Design review of a helical minibinder against a tail fiber assembly protein

The target is a tail fiber assembly protein from Eubacteriales, possibly a single domain of it: MRILDEQGHELQEQEIDYNTGYVEKEKILVARHKAVEGVEEKGHWETVAEYANGGKDVEWVVDVPGVEEKDAWDEYEDILRFKVFSAEELAQAEITALKQKLSDTDYIAIKIAEGVSTWEEYPEMKVQRQAWRDEINRLEATS

The starting design is a 63-residue minibinder: QSLEEAIKILKKIKDILIDQVSELIKQKDYTKAAIAARILNRVAQILQALKKKLKKEKNKSNQ

Here is the predicted structure of the unmutated complex.
């Protein structure tokens, strides 16, 4: 199955960066086939046996072969279309990834709320979590 | 043998992931689509490396 970009250029498998986009199945027009007019078969009957009672066996002999009538039709190819992720798709995915990073580190905030730790024990994580929150706010404002 | 079997399995996984990413985009579940796309990219890279290794092994066995 061929892989085409959004401009119709063929891509090789090694050229595809699935971090930047995705592929989707698509049918593309390859050819349009015109209608075929039908032509009747022409032939005649030949006697192949005769019997004493006057009976005859006959066989149809084709003189001119017929052509079957066909409607016009379109021929399609199944392809994969590589589509770059939209700005909205990328922003929402990044927001969720950042929220997951906050969720994965919320145990620190729980320890501090229970009085068994302080933010002074996690200075780098404190800064990192604020950076993650700031980026979420930026992405949500500009979507 | 073992390499060829791994390539077959990874091709199937790749095809499943391609369909999953496309379906998740249609559902507007961009978070899961991005996760699946990252996994798909890693699988595609591994598959390409294994195919190159298989080609080298076949060339050596023909000597």
């Amino acid at each position: 199955m061929r892989i085409l970009d959004e401009q119709g250029h063929e891509l090789q498998e090694q050229e595809i960066d699935y971090n930047t986009g995705y592929v989707e199945k698509e049918k593309i027009l390859v050819a349009r086939h015109k209608a075929v007019e039908g032509v009747e078969e022409k032939g005649h009957w030949e006697t192949v046996a005769e019997y004493a009672n006057g009976g005859k066996d006959v066989e149809w002999v084709v003189d001119v072969p017929g052509v079957e009538e066909k409607d016009a039709w379109d021929e399609y190819e199944d392809i994969l279309r590589f589509k770059v992720f939209s700005a909205e798709e990328l922003a929402q995915a990044e927001i969720t990834a950042l929220k997951q990073k906050l969720s994965d580190t919320d145990y620190i905030a729980i320890k501090i709320a229970e009085g068994v730790s302080t933010w002074e024990e996690y200075p780098e994580m404190k800064v990192q979590r604020q950076a993650w929150r700031d980026e979420i706010n930026r992405l949500e404002a500009t979507s | 043998q073992s390499l060829e079997e791994a390539i077959k399995i990874l091709k199937k996984i790749k095809d499943i992931l391609i369909d999953q990413v496309s379906e998740l985009i249609k559902q507007k579940d961009y978070t899961k689509a991005a996760i699946a796309a990252r996994i798909l990219n890693r699988v595609a890279q591994i598959l390409q490396a294994l195919k190159k290794k298989l080609k080298k092994e076949k060339n050596k066995s023909n000597q």

The site on the target includes helical Glu13 and Gln14, a loop carrying Tyr18 and Asn19, a strand from Gly21 to Lys25, Phe85 in another loop, and a helical face from Glu89 to Ala97. The binder's first helix lies mainly along the strand, while its second runs from the helical face past Phe85 to Tyr18. All structures and effects described here come from computation, with no experiment behind them. Each design is built on and compared with the baseline, the best design up to that point. Mutations are always in the binder.

1. Thr31 to Val, Ala37 to Arg, Leu40 to Gln and Ala44 to Leu, all in the second helix, are together expected to reduce affinity sharply. In the baseline, Thr31 hydrogen-bonds to target Thr96, Ala37 rests on target Phe85, and Leu40 and Ala44 lie against target Tyr18. The mutant has no reliable placement. Polar groups facing aromatic rings may be costly, but no single mutation can be blamed.

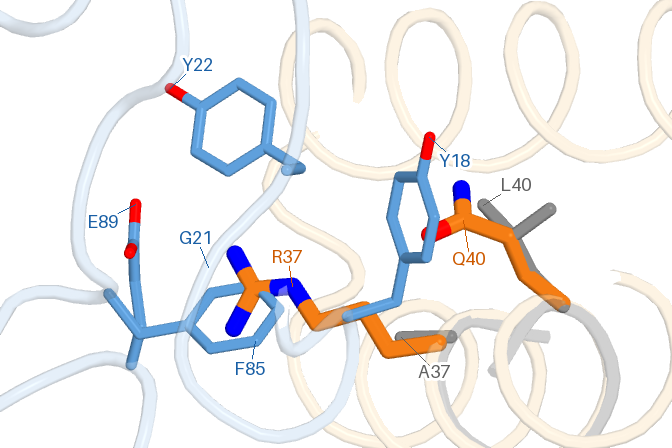
Ala37 to Arg and Leu40 to Gln are overlaid on the baseline pose near target Tyr18, Tyr22 and Phe85, with old side chains gray, new ones orange and target residues blue. The close-ups each come from a single predicted structure, whose polar contacts are dashed; some don't hold up in repeat predictions, and the text doesn't count them.

2. Lys14 to Glu, Ile18 to Leu and Ile25 to Leu in the first helix, with Asn41 to Gln in the second, come out far behind in the prediction. Lys14 pairs with target Glu13, the isoleucines cover target Val23, Tyr22 and Phe85, and Asn41 hydrogen-bonds to the backbone of target Tyr18. No dependable complex emerges, so charge repulsion and an overlong side chain at 41 are only possible causes.

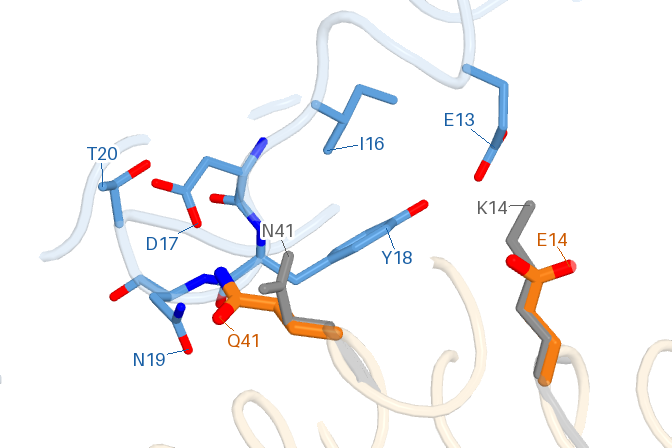
Asn41 to Gln and Lys14 to Glu are overlaid on the baseline pose beside target Glu13, Tyr18 and Asn19.

3. Lys26 to Leu, in the first helix, is predicted to bind much worse. The lysine forms a salt bridge with target Glu24, whereas leucine makes no lasting contact. A positive charge appears valuable beside this acidic part of the strand.

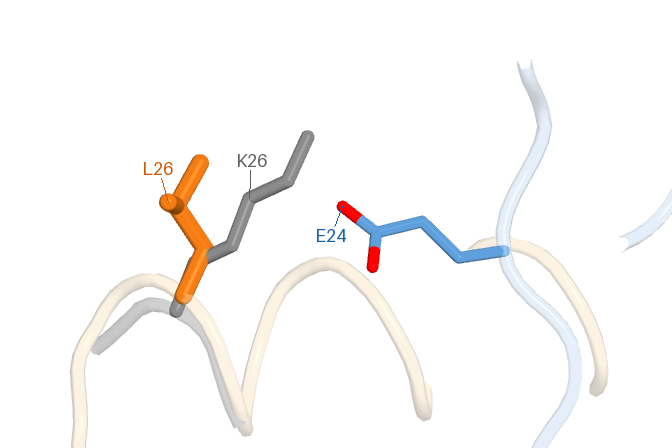
Lys26 to Leu is shown with target Glu24.

4. Ile18 to Tyr is expected to hurt. Isoleucine touches target Val23; tyrosine keeps that contact, reaches target Leu80, and both packs against and hydrogen-bonds to target Tyr18. The added contacts do not explain the loss, though the ring may be an awkward fit.

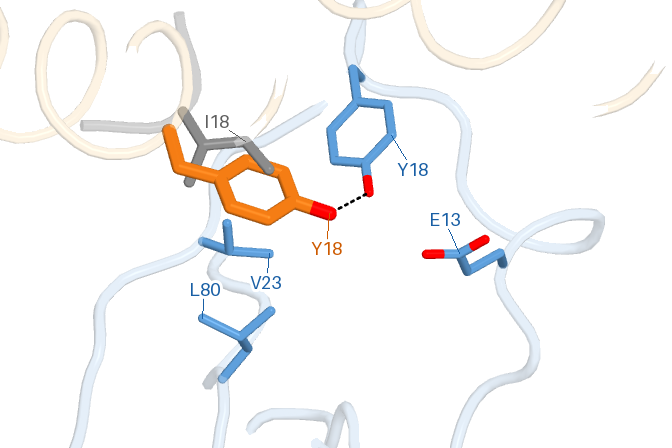
Ile18 to Tyr is shown among target Tyr18, Val23 and Leu80.

5. Gln1 to Met, Ser22 to Glu, Thr31 to Leu and Ala44 to His are together expected to enhance affinity. The terminal residue stays clear of the target. In the first helix, Ser22 only grazes the strand, while Glu22 lies against target Glu24 despite their like charges. Leu31 gives up the hydrogen bond to target Thr96 but packs on both Thr96 and Ala97. His44 keeps the contact with target Tyr18 and adds packing and a backbone hydrogen bond at target Glu13. Binder Lys14 also gains contact with target Tyr18. Fuller coverage at 31 and 44 is a plausible cause, though neither is isolated. All four mutations enter the baseline.

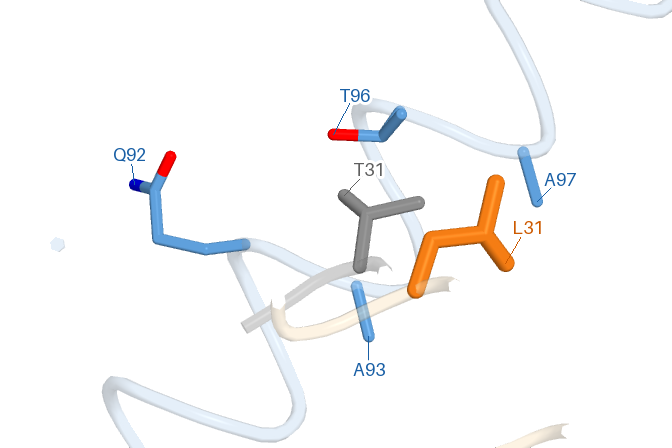
Thr31 to Leu is shown against target Ala93, Thr96 and Ala97.

6. His44 to Tyr is computed to be strongly unfavorable. Histidine fits against target Glu13 and Tyr18 and bonds to the Glu13 backbone, but with tyrosine the binder finds no convincing position. The larger ring probably cannot reproduce that bond in the same space.

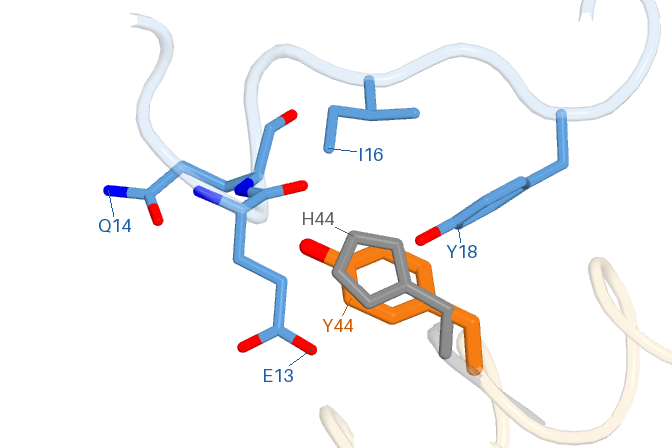
His44 to Tyr is shown near target Glu13, Gln14 and Tyr18.

7. Lys14 to Arg leaves predicted affinity about the same. Arginine keeps the salt bridge to target Glu13 and drops the packing on target Tyr18, which suggests that this packing matters little. The baseline keeps lysine.

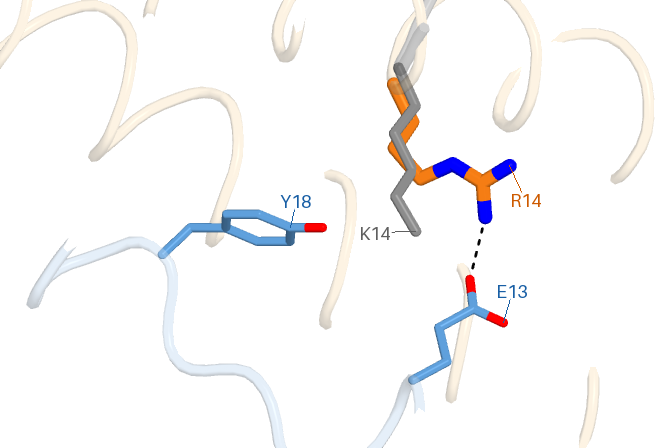
Lys14 to Arg is shown with target Glu13 and Tyr18.

8. Ala34 to Ile, in the second helix, is expected to enhance affinity greatly. Alanine makes no persistent contact, while isoleucine reaches target Phe85 and Leu90, and binder Leu31 now also meets target Ala93. The larger side chain seems to fill a gap over a hydrophobic patch, shielding it from water. Ile34 joins the baseline.

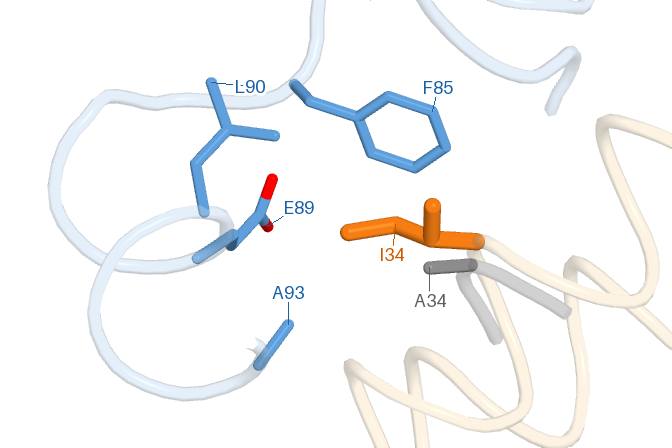
Ala34 to Ile is shown beside target Phe85, Leu90 and Ala93.

9. Leu31 to Ile comes out far behind in the prediction. Both isomers touch target Ala93, Thr96 and Ala97, but neighboring binder Tyr30 loses its contact with Ala93. That is little to explain so large a drop. Branching next to the backbone may alter how the binder's helix sits on the target's.

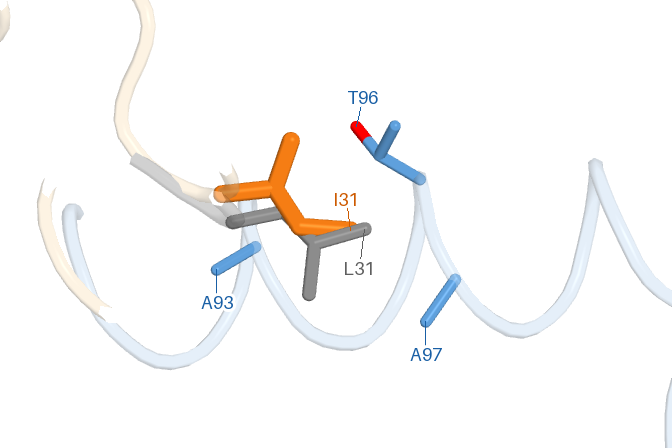
Leu31 to Ile is shown against target Ala93, Thr96 and Ala97.

10. Glu22 to Met, Ile34 to Phe, Ala37 to Ile and Asn41 to Glu are expected to hurt badly, and the resulting pose is uncertain. Positions 34 and 37 both face target Phe85, so enlarging them together may crowd it. Glutamate also lacks the donor that Asn41 offers the target Tyr18 backbone, and Met22 replaces the residue lying on target Glu24. These effects cannot be separated.

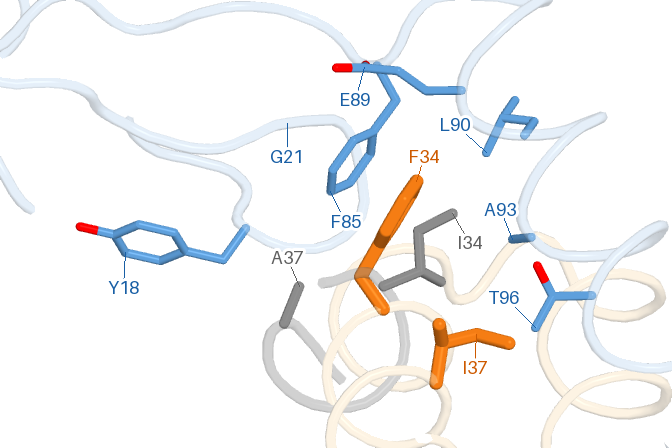
Ile34 to Phe and Ala37 to Ile are shown near target Phe85, Leu90 and Ala93.

11. Glu22 to Gln is computed to be roughly neutral. Glutamine removes the like-charge pairing with target Glu24, still packs there, and adds packing and a backbone hydrogen bond at target Val23. The apparently better chemistry brings no clear gain, and Glu22 stays.

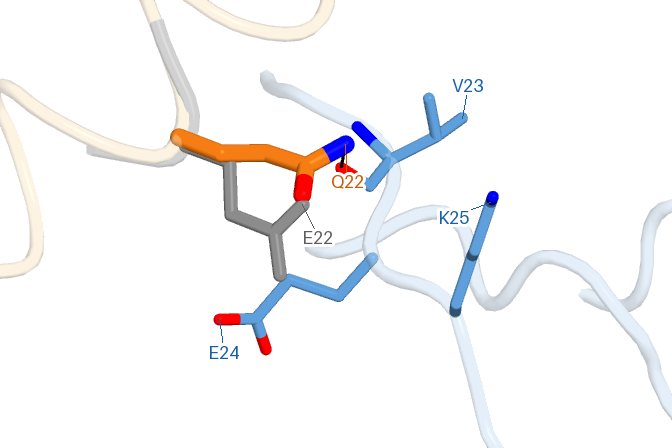
Glu22 to Gln is shown along target Val23, Glu24 and Lys25.

12. Glu22 to Arg also comes out about level in the prediction and is not adopted. Arginine lies against target Glu24 without forming a salt bridge. With acidic, neutral and basic residues faring alike, charge seems unimportant here.

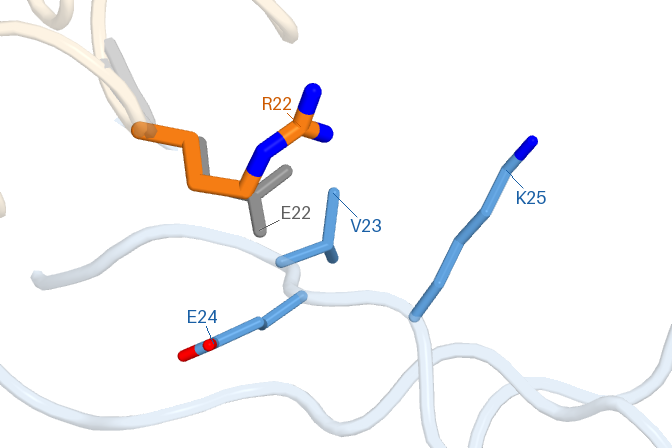
Glu22 to Arg is shown along target Val23, Glu24 and Lys25.

13. Ile18 to Phe is predicted to bind worse. The ring keeps target Val23 and reaches target Leu80, but binder Lys14 loses contact with target Tyr18, and binder Glu22 with target Glu24. Since tyrosine also falls behind, an aromatic ring here may keep the first helix from seating well.

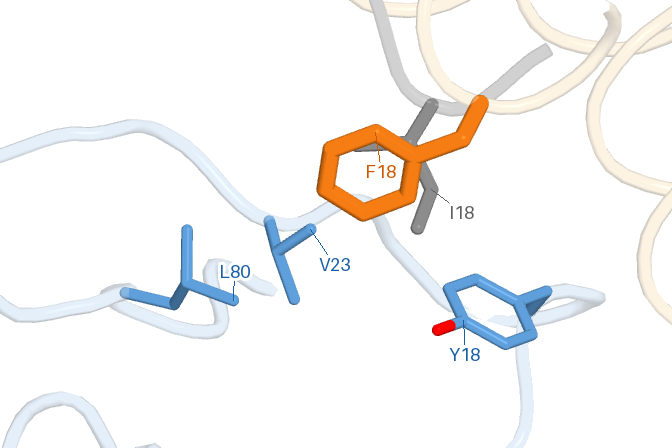
Ile18 to Phe is shown among target Tyr18, Val23 and Leu80.

14. Lys14 to Thr, Tyr30 to Leu, Leu31 to Phe and Asn41 to Val are computed to be highly unfavorable. Threonine cannot form the salt bridge to target Glu13, nor valine the hydrogen bond to target Tyr18. The other two mutations reshape the surface covering the target helix from Glu89 to Ala97. Without a trustworthy pose, their shares in the loss are unknown.

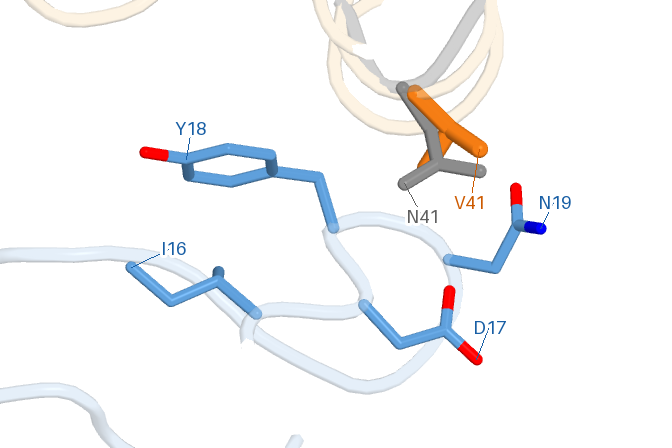
Asn41 to Val is overlaid on the baseline pose beside target Asp17, Tyr18 and Asn19.

15. Lys14 to Ser, Ile25 to Met, Leu31 to Glu and Arg38 to Glu are expected to reduce affinity severely. The baseline residues meet, respectively, target Glu13, the Tyr22 and Phe85 rings, the Ala93 to Ala97 face and, faintly, Asn19. The mutant cannot be placed with confidence. A large shift toward negative charge may suit this acidic site poorly, especially with glutamate facing two alanines.

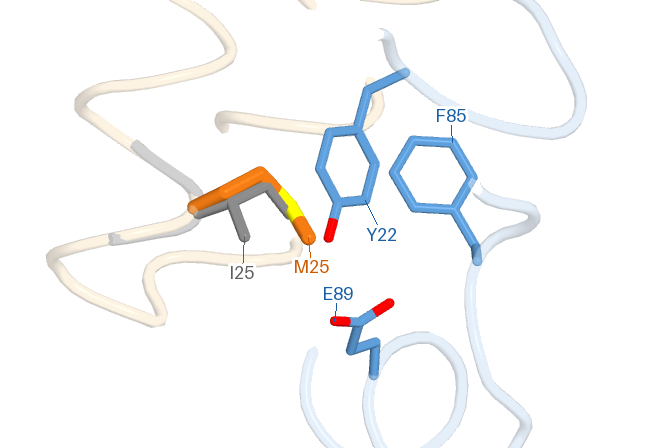
Ile25 to Met is overlaid on the baseline pose near target Tyr22 and Phe85.

16. Lys14 to Arg, Glu22 to Arg, Ile34 to Met and Leu40 to Tyr are predicted to bind far worse. The binder shifts, and Tyr40 meets target Tyr22 and Val23, bonding to the Val23 backbone, where leucine lay on target Tyr18. Arg14 loses the salt bridge to target Glu13, Arg22 gains one with target Glu24, and Met34 still covers target Phe85 and Leu90. Binder Ile18 slips off target Val23, and binder Asn41 off target Asn19. Each arginine is neutral alone, so suspicion falls on Tyr40 or Met34, perhaps more on the bulky tyrosine.

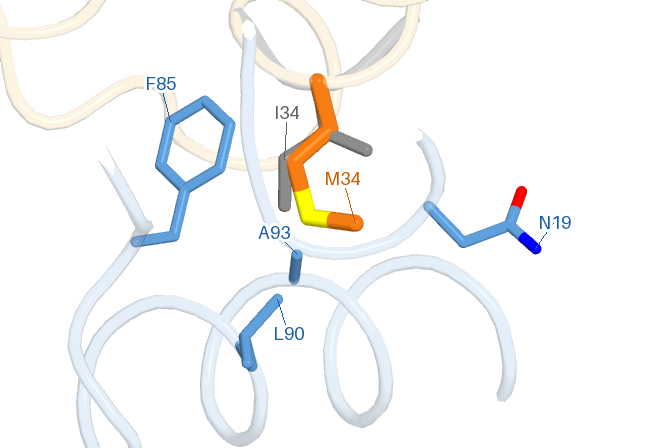
Ile34 to Met is shown near target Phe85, Leu90 and Ala93, with the baseline binder overlaid on this design's pose.

17. Ile18 to Val, Ile34 to Ser, Leu40 to Ile and Lys51 to Arg are expected to hurt greatly. Val18 and Ile40 keep their target partners, Val23 and Tyr18, and position 51 in the second helix still only brushes target Glu13. Ser34 loses target Leu90 and scarcely reaches Phe85, while binder Asn41 loses its backbone hydrogen bond. Uncovering the hydrophobic patch is the likeliest cause, given design 8.

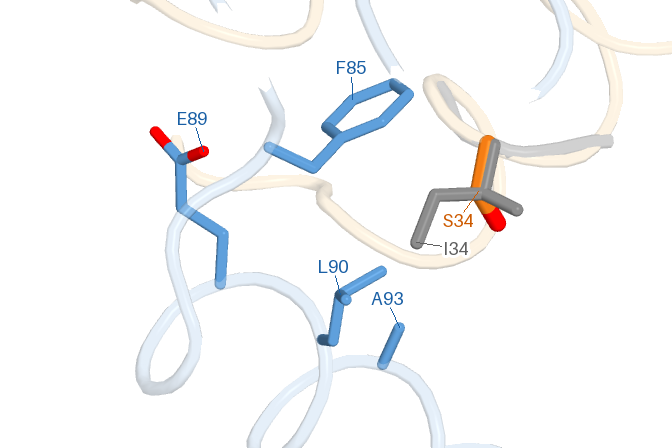
Ile34 to Ser is shown beside target Phe85, Leu90 and Ala93.

18. Asn41 to Lys is computed to be very unfavorable. Lysine still packs on target Tyr18 and Asn19 and gains a salt bridge to target Asp17, but the hydrogen bond to the Tyr18 backbone disappears. A flexible charge pair seems a poor substitute for a short amide fixing the helix to the loop.

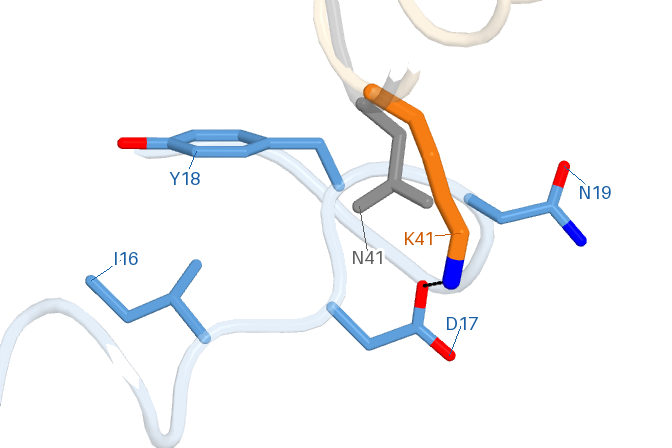
Asn41 to Lys is shown with target Asp17, Tyr18 and Asn19.

19. Lys14 to Ile, Glu22 to His, Ile34 to Leu and Gln48 to His leave predicted affinity essentially unchanged. Ile14 loses the lysine's target contacts, while His22 hydrogen-bonds to target Glu24 and touches target Tyr22. Leu34 covers target Phe85, Leu90 and Ala93, and His48 in the second helix packs on target Gln14, which glutamine only skims. Binder Ile18 and His44 also extend their contacts. Gains may offset the lost salt bridge, or that bridge may matter little. The baseline stands.

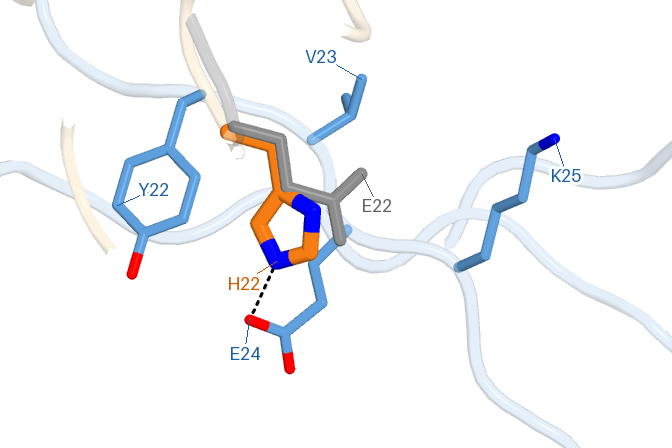
Glu22 to His is shown along target Tyr22, Val23 and Glu24.

The best design overall is design 8, which carries Gln1 to Met, Ser22 to Glu, Thr31 to Leu, Ala34 to Ile and Ala44 to His. It is predicted to bind far better than the start, with a confidently modelled interface: MSLEEAIKILKKIKDILIDQVEELIKQKDYLKAIIAARILNRVHQILQALKKKLKKEKNKSNQ

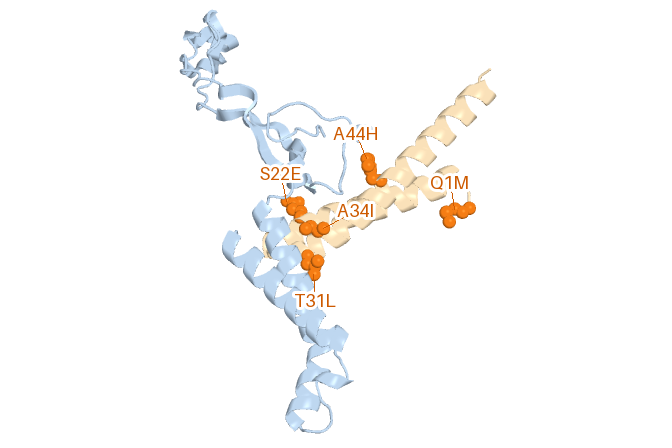
The final complex is shown with the target pale blue, the binder pale orange and the side chains that differ from the start as orange spheres.

For this target, the predictions favor a binder whose second helix supplies well-fitted hydrophobic side chains and hydrogen bonds to the target backbone. Position 34 wants a medium aliphatic residue over target Phe85 and Leu90: isoleucine, or possibly leucine. Leu31 suits the face formed by target Ala93, Thr96 and Ala97, with Tyr30 alongside. Asn41 and His44 bond to the backbone at target Tyr18 and Glu13, respectively. Ala37 and Leu40 complete this face, though neither is tested alone.

In the first helix, the predictions favor Ile18 on target Val23, with Val21 and Ile25 covering target Tyr22. Lys26 is worth keeping, although its salt bridge to target Glu24 is not evident in the final model. Positions 14 and 22 are more forgiving: lysine or arginine serves at 14, and either charge or none at 22. The predictions argue against aromatic rings at 18, leucine at 26, isoleucine at 31, a small residue at 34, lysine at 41 and tyrosine at 44. An added contact or salt bridge is no assurance of a predicted gain, particularly when it disturbs an existing fit.